Side-chain preferences of a nanobody against a bacterial sulfurtransferase

The surface that this nanobody covers on its target, a bacterial sulfurtransferase, is formed mostly by helices, with a short stretch of loop. Tryptophan, proline and leucine side chains offer nonpolar contact among many charged groups, including a cluster of acids at the end of one helix. All structures and binding effects described here are predicted by computation, and none has been measured experimentally.

Target sequence: MNTELPERDGDGYLTDMNAWTPEVARAMAEDDEYELTDEKWQQILKAREYYDEFNVVPPIRKFSKYLGADQKAMFKLWLTGPMKPITKYGGLPKPTGCV

Starting nanobody sequence: QVQLVESGGALVQPGGSLRLSCAASGFPIKDYSMRWYRQAPGKEREWVAAITALGGRTTYEDSVKGRFTISRDDARNTVYLQMNSLKPEDTAVYYCAASVRHSLRRARDMGAVNHWGQGTQVTVSS

A model of the two together, with the target as the first chain:
Amino acid sequence: MNTELPERDGDGYLTDMNAWTPEVARAMAEDDEYELTDEKWQQILKAREYYDEFNVVPPIRKFSKYLGADQKAMFKLWLTGPMKPITKYGGLPKPTGCV
Amino acid sequence: QVQLVESGGALVQPGGSLRLSCAASGFPIKDYSMRWYRQAPGKEREWVAAITALGGRTTYEDSVKGRFTISRDDARNTVYLQMNSLKPEDTAVYYCAASVRHSLRRARDMGAVNHWGQGTQVTVSS
């Protein structure tokens, strides 16, 4: 569908976190030709839950523990450091200690 | 078009029970935290209960704990509020709401609501 995206910065992050909705996130991923499988989507929602609860983006080690997931499996799922795509499509602040 | 429609509000005697329903259309509730708020005559709207999108975790305003139960049926795109042991102070218009903010800590923040229902009147009176 023709959904007009909110403003994104040069790294593809939303400039206004409050503009995020599930529909915006899917449109962002579609525009980037980035596949958001159901498993990836659930991790994005869990990251938003974490941020809403604790007001910080977790480093990958804390986030994997929060999910009850193996870090190795997460790197395999995301094919990169997971926290960058998670925060970008999750409308969250850019991670500072992510690798 | 996005819509939340509440139903089940009624006049009931103290000690009675009601079940409110909130049917969503135009969006799937599965990705949203769902909440109930209420507004008594002459008062500001206040938070009552919330249920998270993931894991179905619930939280309640202190005055309704143990009496009210929020639940969701994502397959039917519907949220419920079971209200037991009703008191006159529960008299209010009850609003269903959907939010992309998933933390139970933020349930009181009405500014985070993305979609509001129209409200259903609950009156608890002898």

Numbering is sequential along each chain and follows no antibody scheme. Every mutation is in the binder, within its three binding loops (CDR1 to CDR3), and each mutant is compared with the parent sequence, the best design up to that point.

Leu54Tyr, in CDR2, is predicted to bind worse than the starting sequence. The leucine rests against target Gln42, Leu45 and Lys46, whereas the mutant cannot be placed reliably. The aromatic ring may be too large for this spot.

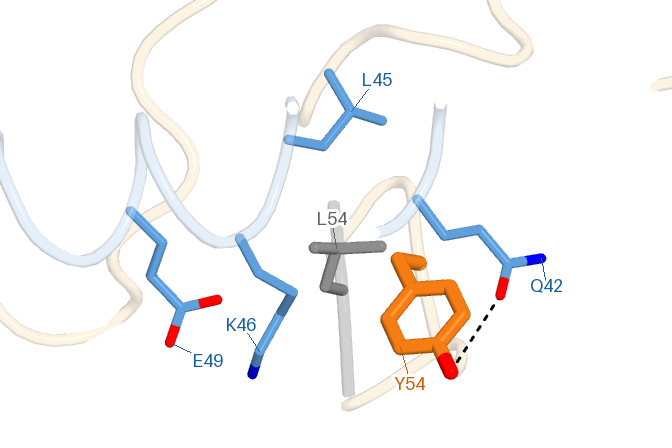
Leu54Tyr beside target Gln42, Leu45 and Lys46, with the old side chain in gray, the new one in orange and target residues in blue. The close-ups each come from a single predicted structure, whose polar contacts are dashed; the description keeps to bonds found in a majority of the models.

Leu54Glu also underperforms in silico, and its binding mode is uncertain. Although target Lys46 offers an opposite charge, a carboxylate would probably be costly to bury next to target Leu45.

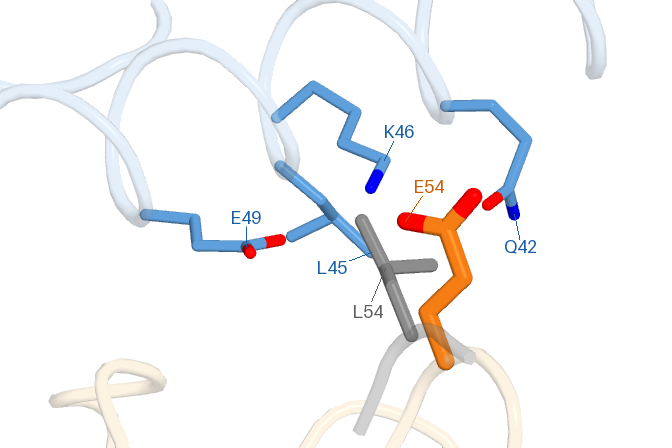
Leu54Glu with target Gln42, Leu45, Lys46 and Glu49.

With Tyr32Arg, in CDR1, predicted binding is greatly reduced. The tyrosine lies against target Pro22 and hydrogen bonds to target Glu23. Arginine could in principle pair with that acid, but no dependable complex emerges, suggesting that charge cannot replace the fit of a ring against proline.

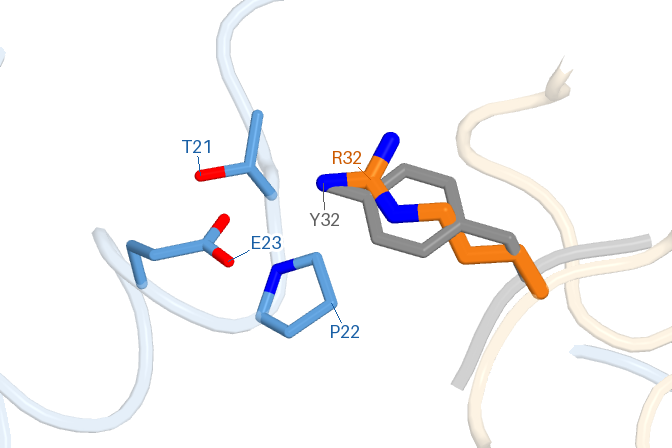
Tyr32Arg, overlaid on the parent pose, near target Thr21, Pro22 and Glu23.

Tyr32Gln likewise scores far below the parent sequence and yields no trustworthy model. Glutamine can still form hydrogen bonds, so the missing aromatic face is again the likely cause.

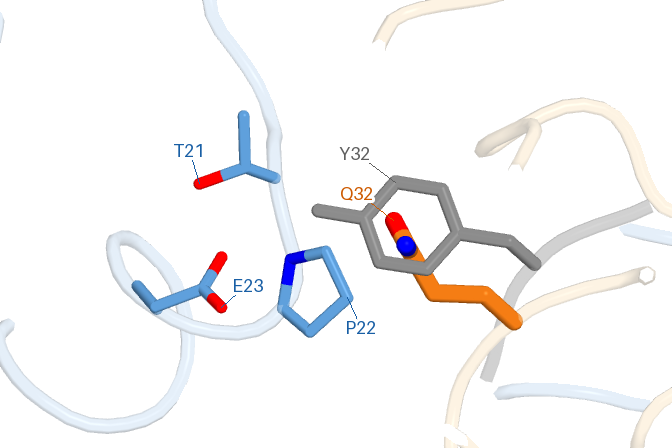
Tyr32Gln near target Thr21, Pro22 and Glu23.

Arg57Gly/Ser103Thr/Arg106Thr leaves predicted binding essentially unchanged and is not retained. Binder position 57 gives up a salt bridge to target Glu49, and position 106 a hydrogen bond to target Asn55. Thr103 stays against target Asp52 and Glu53 without the serine's hydrogen bond, and binder Val100 loses a backbone hydrogen bond to target Arg48. These polar links may be worth little overall, as is common where water competes for them.

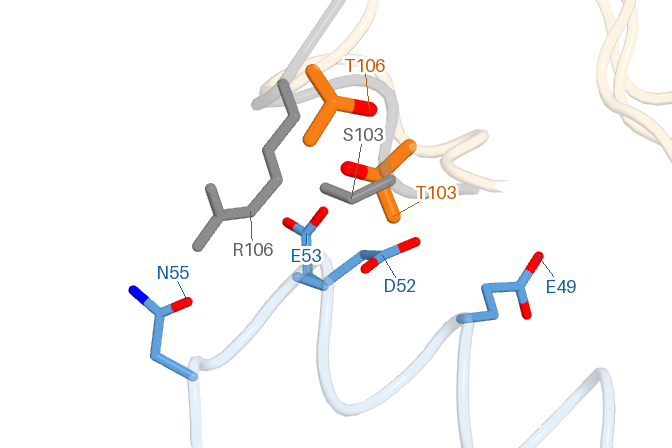
Ser103Thr and Arg106Thr with target Asp52, Glu53 and Asn55.

Val100Trp/Arg101Tyr/Ser103Tyr, in CDR3, is expected to reduce affinity sharply. In the parent, Val100 touches target Trp20, Arg101 forms a salt bridge with target Asp52, and Ser103 hydrogen bonds to target Glu53. The mutant has no well-defined placement. Crowding by the aromatic rings and loss of the charge pair are both plausible, but cannot be separated.

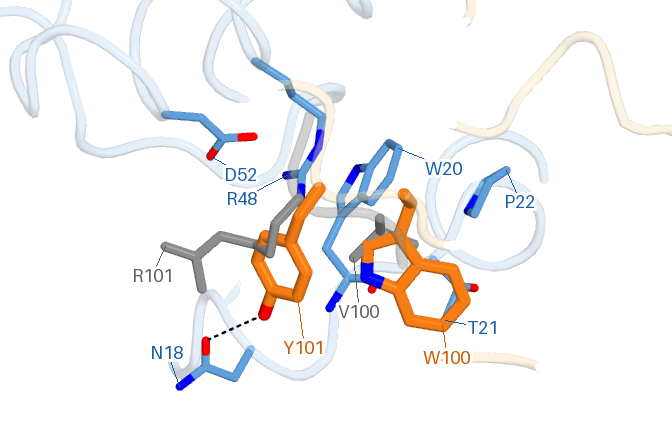
Val100Trp and Arg101Tyr with target Trp20, Pro22, Arg48 and Asp52.

Leu54Val outperforms the starting design by a wide margin in silico and becomes the parent sequence. Valine keeps the contacts with target Leu45 and Lys46 but not Gln42, and binder His102 now reaches target Leu45 too. Given the tyrosine and glutamate results, a compact nonpolar side chain seems to fit best, perhaps letting the neighbouring loop settle closer.

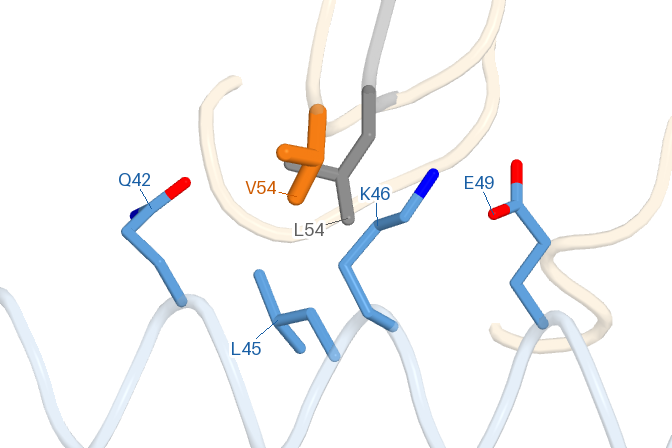
Leu54Val with target Gln42, Leu45, Lys46 and Glu49.

His102Tyr/Ser103Arg/Arg105His is predicted to bind much worse than this new parent. Binder residue 102 gains target Arg48 but loses target Trp20 and Leu45. Arg103 remains against target Asp52 and Glu53, while His105 loses the arginine's glancing contact with them. Binder Arg101 gains a hydrogen bond to target Asn18 but approaches the like charge of target Arg48. Together these changes suggest an unfavourable shift of the loop.

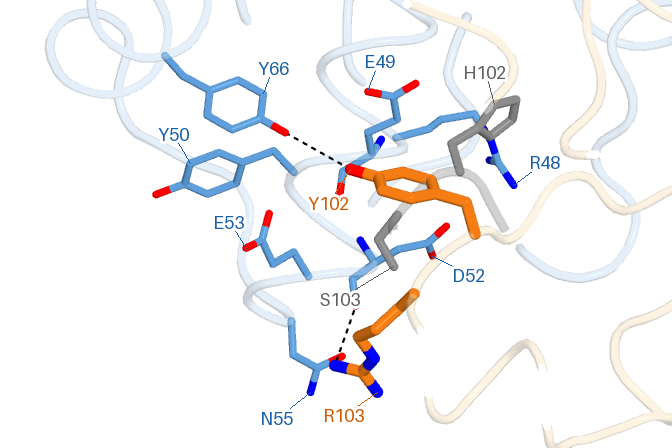
His102Tyr and Ser103Arg with target Arg48, Glu49, Asp52 and Glu53.

His102Tyr alone scores about level with the parent sequence, which stays in place. The tyrosine preserves the histidine's contacts with target Trp20, Leu45 and Glu49 and adds target Arg48, while binder Arg105 gains a salt bridge to target Glu53. The preceding loss therefore probably arises from the mutations at 103 or 105, or from the combination.

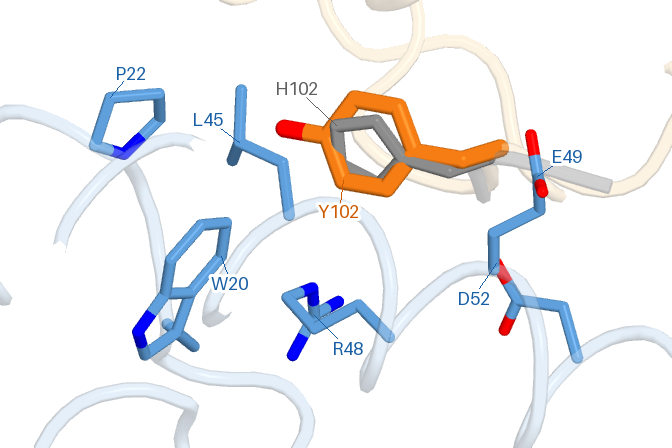
His102Tyr among target Trp20, Leu45, Arg48 and Glu49.

Asp31Ile/Val54Trp/Arg57Trp underperforms severely in silico, with no credible bound structure. It removes the salt bridges from binder Asp31 to target Arg26 and from binder Arg57 to target Glu49, and puts a large ring where valine meets target Leu45. Since Arg57 was lost earlier without net cost, the other mutations are likelier causes, although bulk at 57 may contribute.

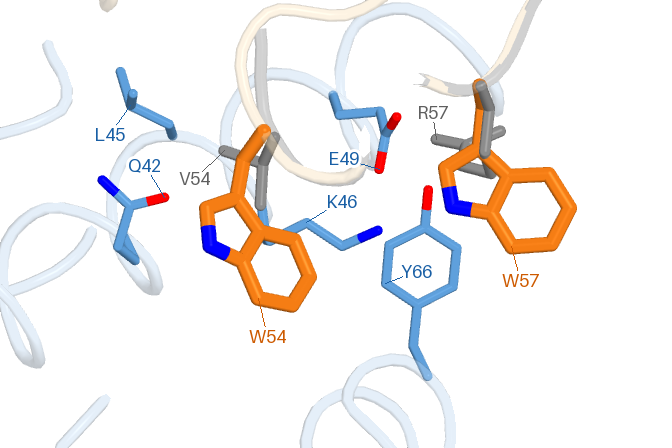
Arg57Trp and Val54Trp, overlaid on the parent pose, with target Leu45, Lys46 and Glu49.

For Tyr32Asn/Arg101Ser/Arg105Ile, predicted binding is strongly reduced. Binder residue 32 leaves target Pro22, residue 101 trades its salt bridge with target Asp52 for a hydrogen bond, and binder His102 loses target Leu45. Ile105 does lie against target Glu53. The result agrees with the earlier sensitivity of Tyr32, without isolating it.

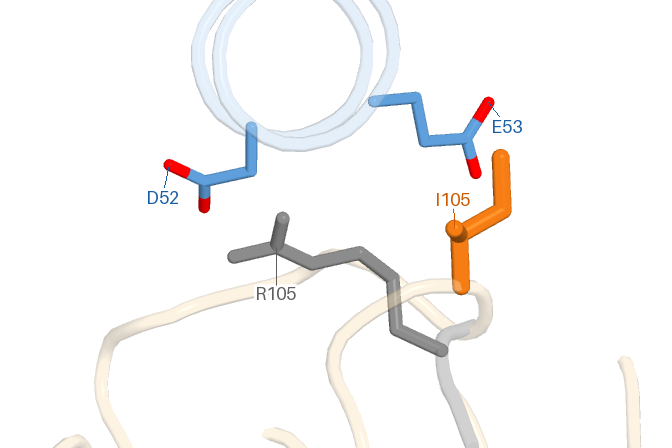
Arg105Ile beside target Asp52 and Glu53.

Pro28Ala/His102Tyr/Arg106Tyr is expected to enhance affinity, and all three mutations are carried forward. Tyr102 again adds target Arg48, and Tyr106 leans on target Asp52, where the parent's arginine has no lasting partner. Residue 28 makes no stable contact in either form. Binder Val100 also reaches target Pro22, and binder Arg105 hydrogen bonds to the backbone of target Asp52. Because His102Tyr alone is neutral, the gain presumably needs at least one of the other mutations.

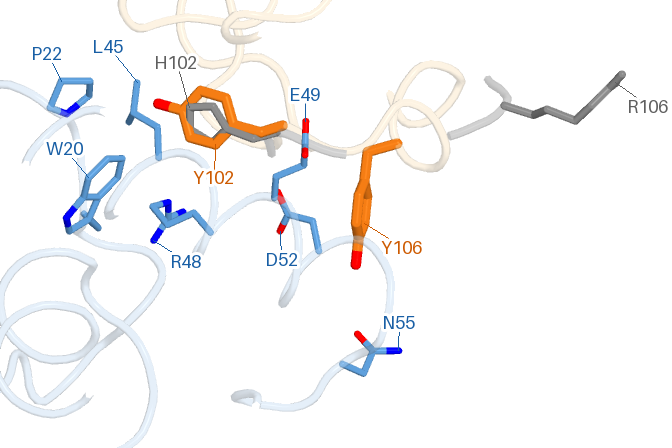
His102Tyr and Arg106Tyr with target Trp20, Leu45, Arg48 and Asp52.

Ile29Val scores above that design and becomes the parent sequence in turn. Neither side chain engages the target consistently, but binder Val54 now touches target Gln42, and binder Asp31 moves near the like charge of target Glu23. The contacts do not clearly explain the gain, which may reflect an adjustment within CDR1.

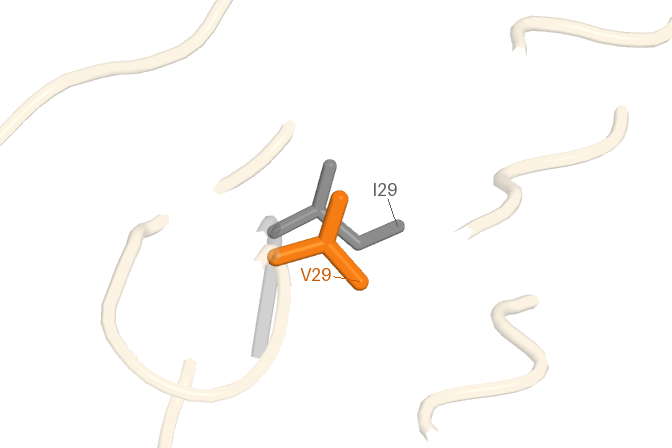
Ile29Val, with no target residue close enough to be drawn.

Tyr102Asn is predicted to bind worse. The backbone hydrogen bond to target Asp52 survives, but packing against target Trp20, Leu45, Arg48 and Glu49 disappears, and binder Val100 loses target Pro22. A small amide appears unable to cover this patch.

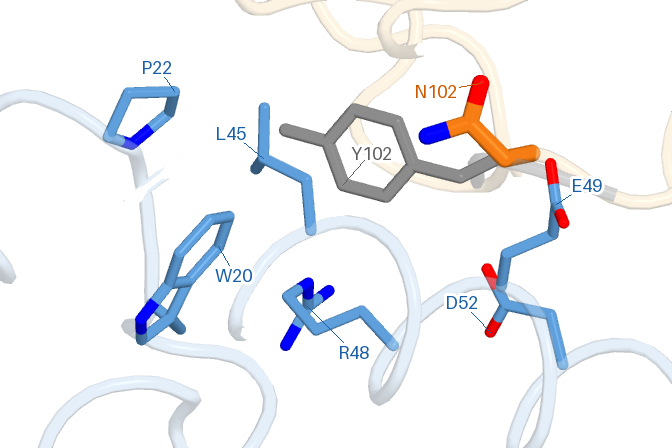
Tyr102Asn among target Trp20, Leu45, Arg48 and Glu49.

Tyr102Ile also scores below the parent sequence. Isoleucine keeps the backbone hydrogen bond and touches target Leu45 and Glu49, but misses target Trp20 and Arg48. Binder Val54 and Val100 lose target Gln42 and Pro22, respectively. Nonpolar character alone seems insufficient, which points to the flat ring shared by histidine and tyrosine.

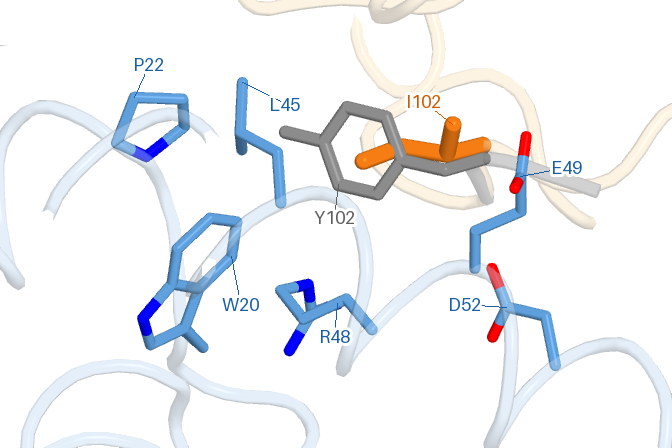
Tyr102Ile among target Trp20, Leu45, Arg48 and Glu49.

Asp31Asn/Val54Leu/Arg105His is expected to reduce affinity. Asn31 retains contact with target Pro22 and the hydrogen bond to target Trp41, but cannot form the salt bridge with target Arg26. Leu54 touches the same residues as valine, and His105 loses the hydrogen bonds to the backbone of target Asp52 and Glu53. Leucine has already compared poorly with valine, so the cost of the polar losses is unclear.

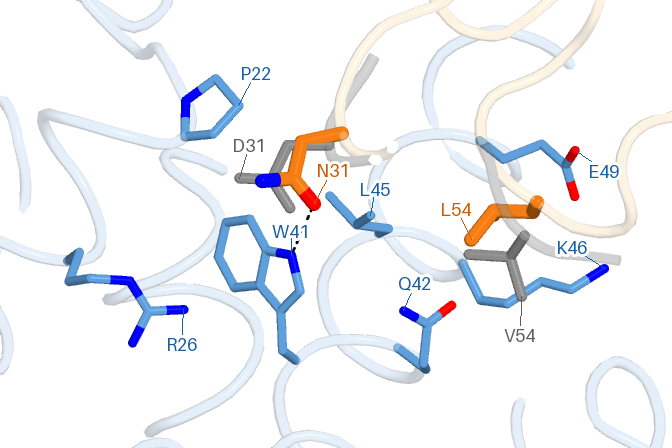
Asp31Asn and Val54Leu with target Arg26, Trp41, Gln42 and Leu45.

Asp31Pro/Arg101Pro/Ser103Leu falls far below the parent in silico, and its position on the target is unresolved. The mutations remove side chains that form salt bridges with target Arg26 and Asp52 and a hydrogen bond with target Glu53. The prolines may also distort their loops.

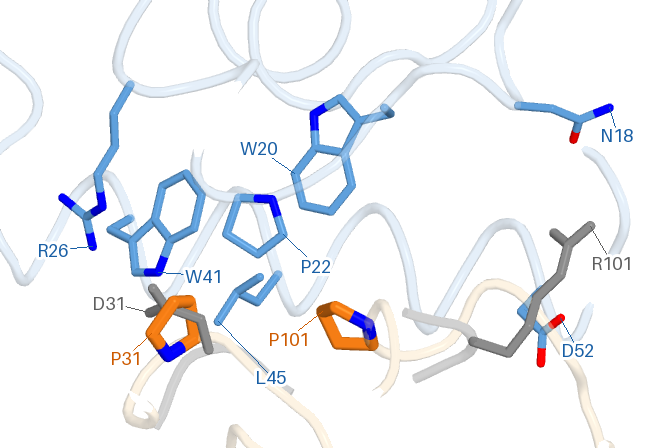
Asp31Pro and Arg101Pro with target Pro22, Arg26, Trp41 and Asp52.

With Tyr102Arg, predicted binding is greatly reduced, and no convincing complex forms. The tyrosine covers target Trp20, Leu45 and Arg48. Arginine would bring a positive charge to this partly nonpolar, partly basic patch, which probably outweighs any attraction to target Glu49.

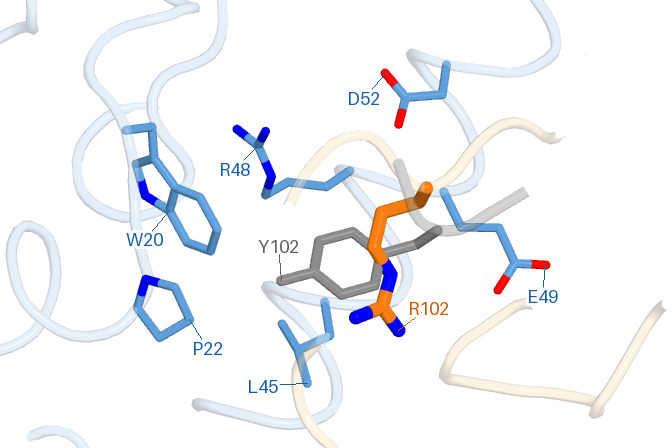
Tyr102Arg among target Trp20, Leu45, Arg48 and Glu49.

Ala28Lys leaves predicted binding about unchanged and is not adopted. Both side chains only graze target Glu23, and binder Val54 loses target Gln42 without evident cost. Position 28 appears too peripheral for the added charge to matter.

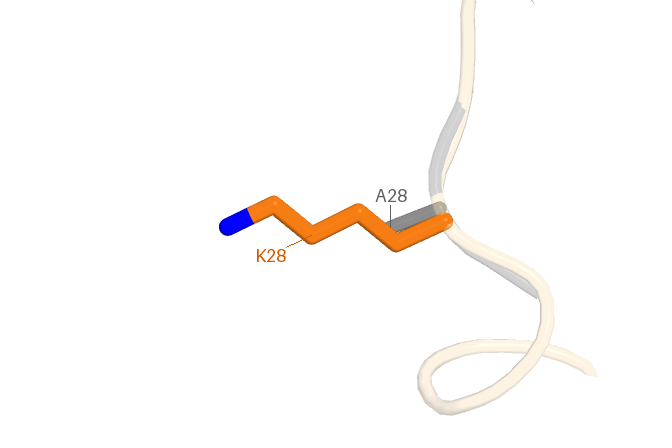
Ala28Lys, with no target residue near enough to be shown.

The best design overall carries Pro28Ala/Ile29Val/Leu54Val/His102Tyr/Arg106Tyr. It is predicted to bind far better than the starting sequence, and its interface is modelled with confidence.

Final nanobody sequence: QVQLVESGGALVQPGGSLRLSCAASGFAVKDYSMRWYRQAPGKEREWVAAITAVGGRTTYEDSVKGRFTISRDDARNTVYLQMNSLKPEDTAVYYCAASVRYSLRYARDMGAVNHWGQGTQVTVSS

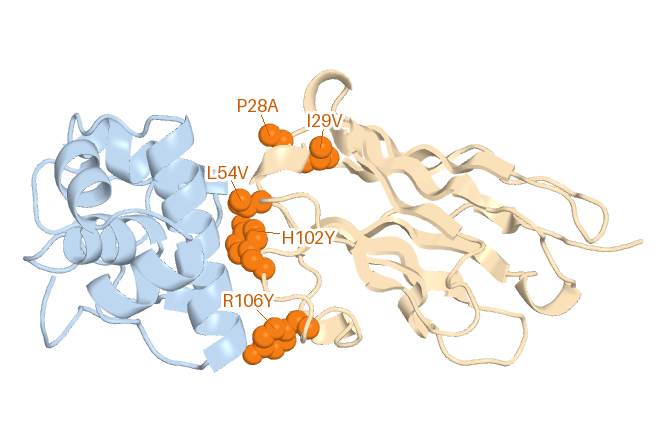
The whole final complex, with the target in pale blue, the binder in pale orange and the side chains that differ from the start as orange spheres.

Against this target, the predictions favour a binder with tyrosine at 32 on target Pro22, a compact nonpolar valine at 54 on target Leu45 and Lys46, and a flat ring, tyrosine or histidine, at 102 across target Trp20 and Leu45. Valine is also preferred to isoleucine at 29, apparently indirectly. Evidence from combined mutations, which is less certain, supports keeping binder Asp31 and Arg101 paired with target Arg26 and Asp52, along with modestly sized residues at 100 and 103, arginine at 105 and tyrosine at 106. Binder positions 28 and 57 look more tolerant. The predictions disfavour bulk or negative charge at 54, loss of the ring at 32 or 102 even when an arginine might reach a nearby acid, and loading the contact loops with several large residues or prolines at once.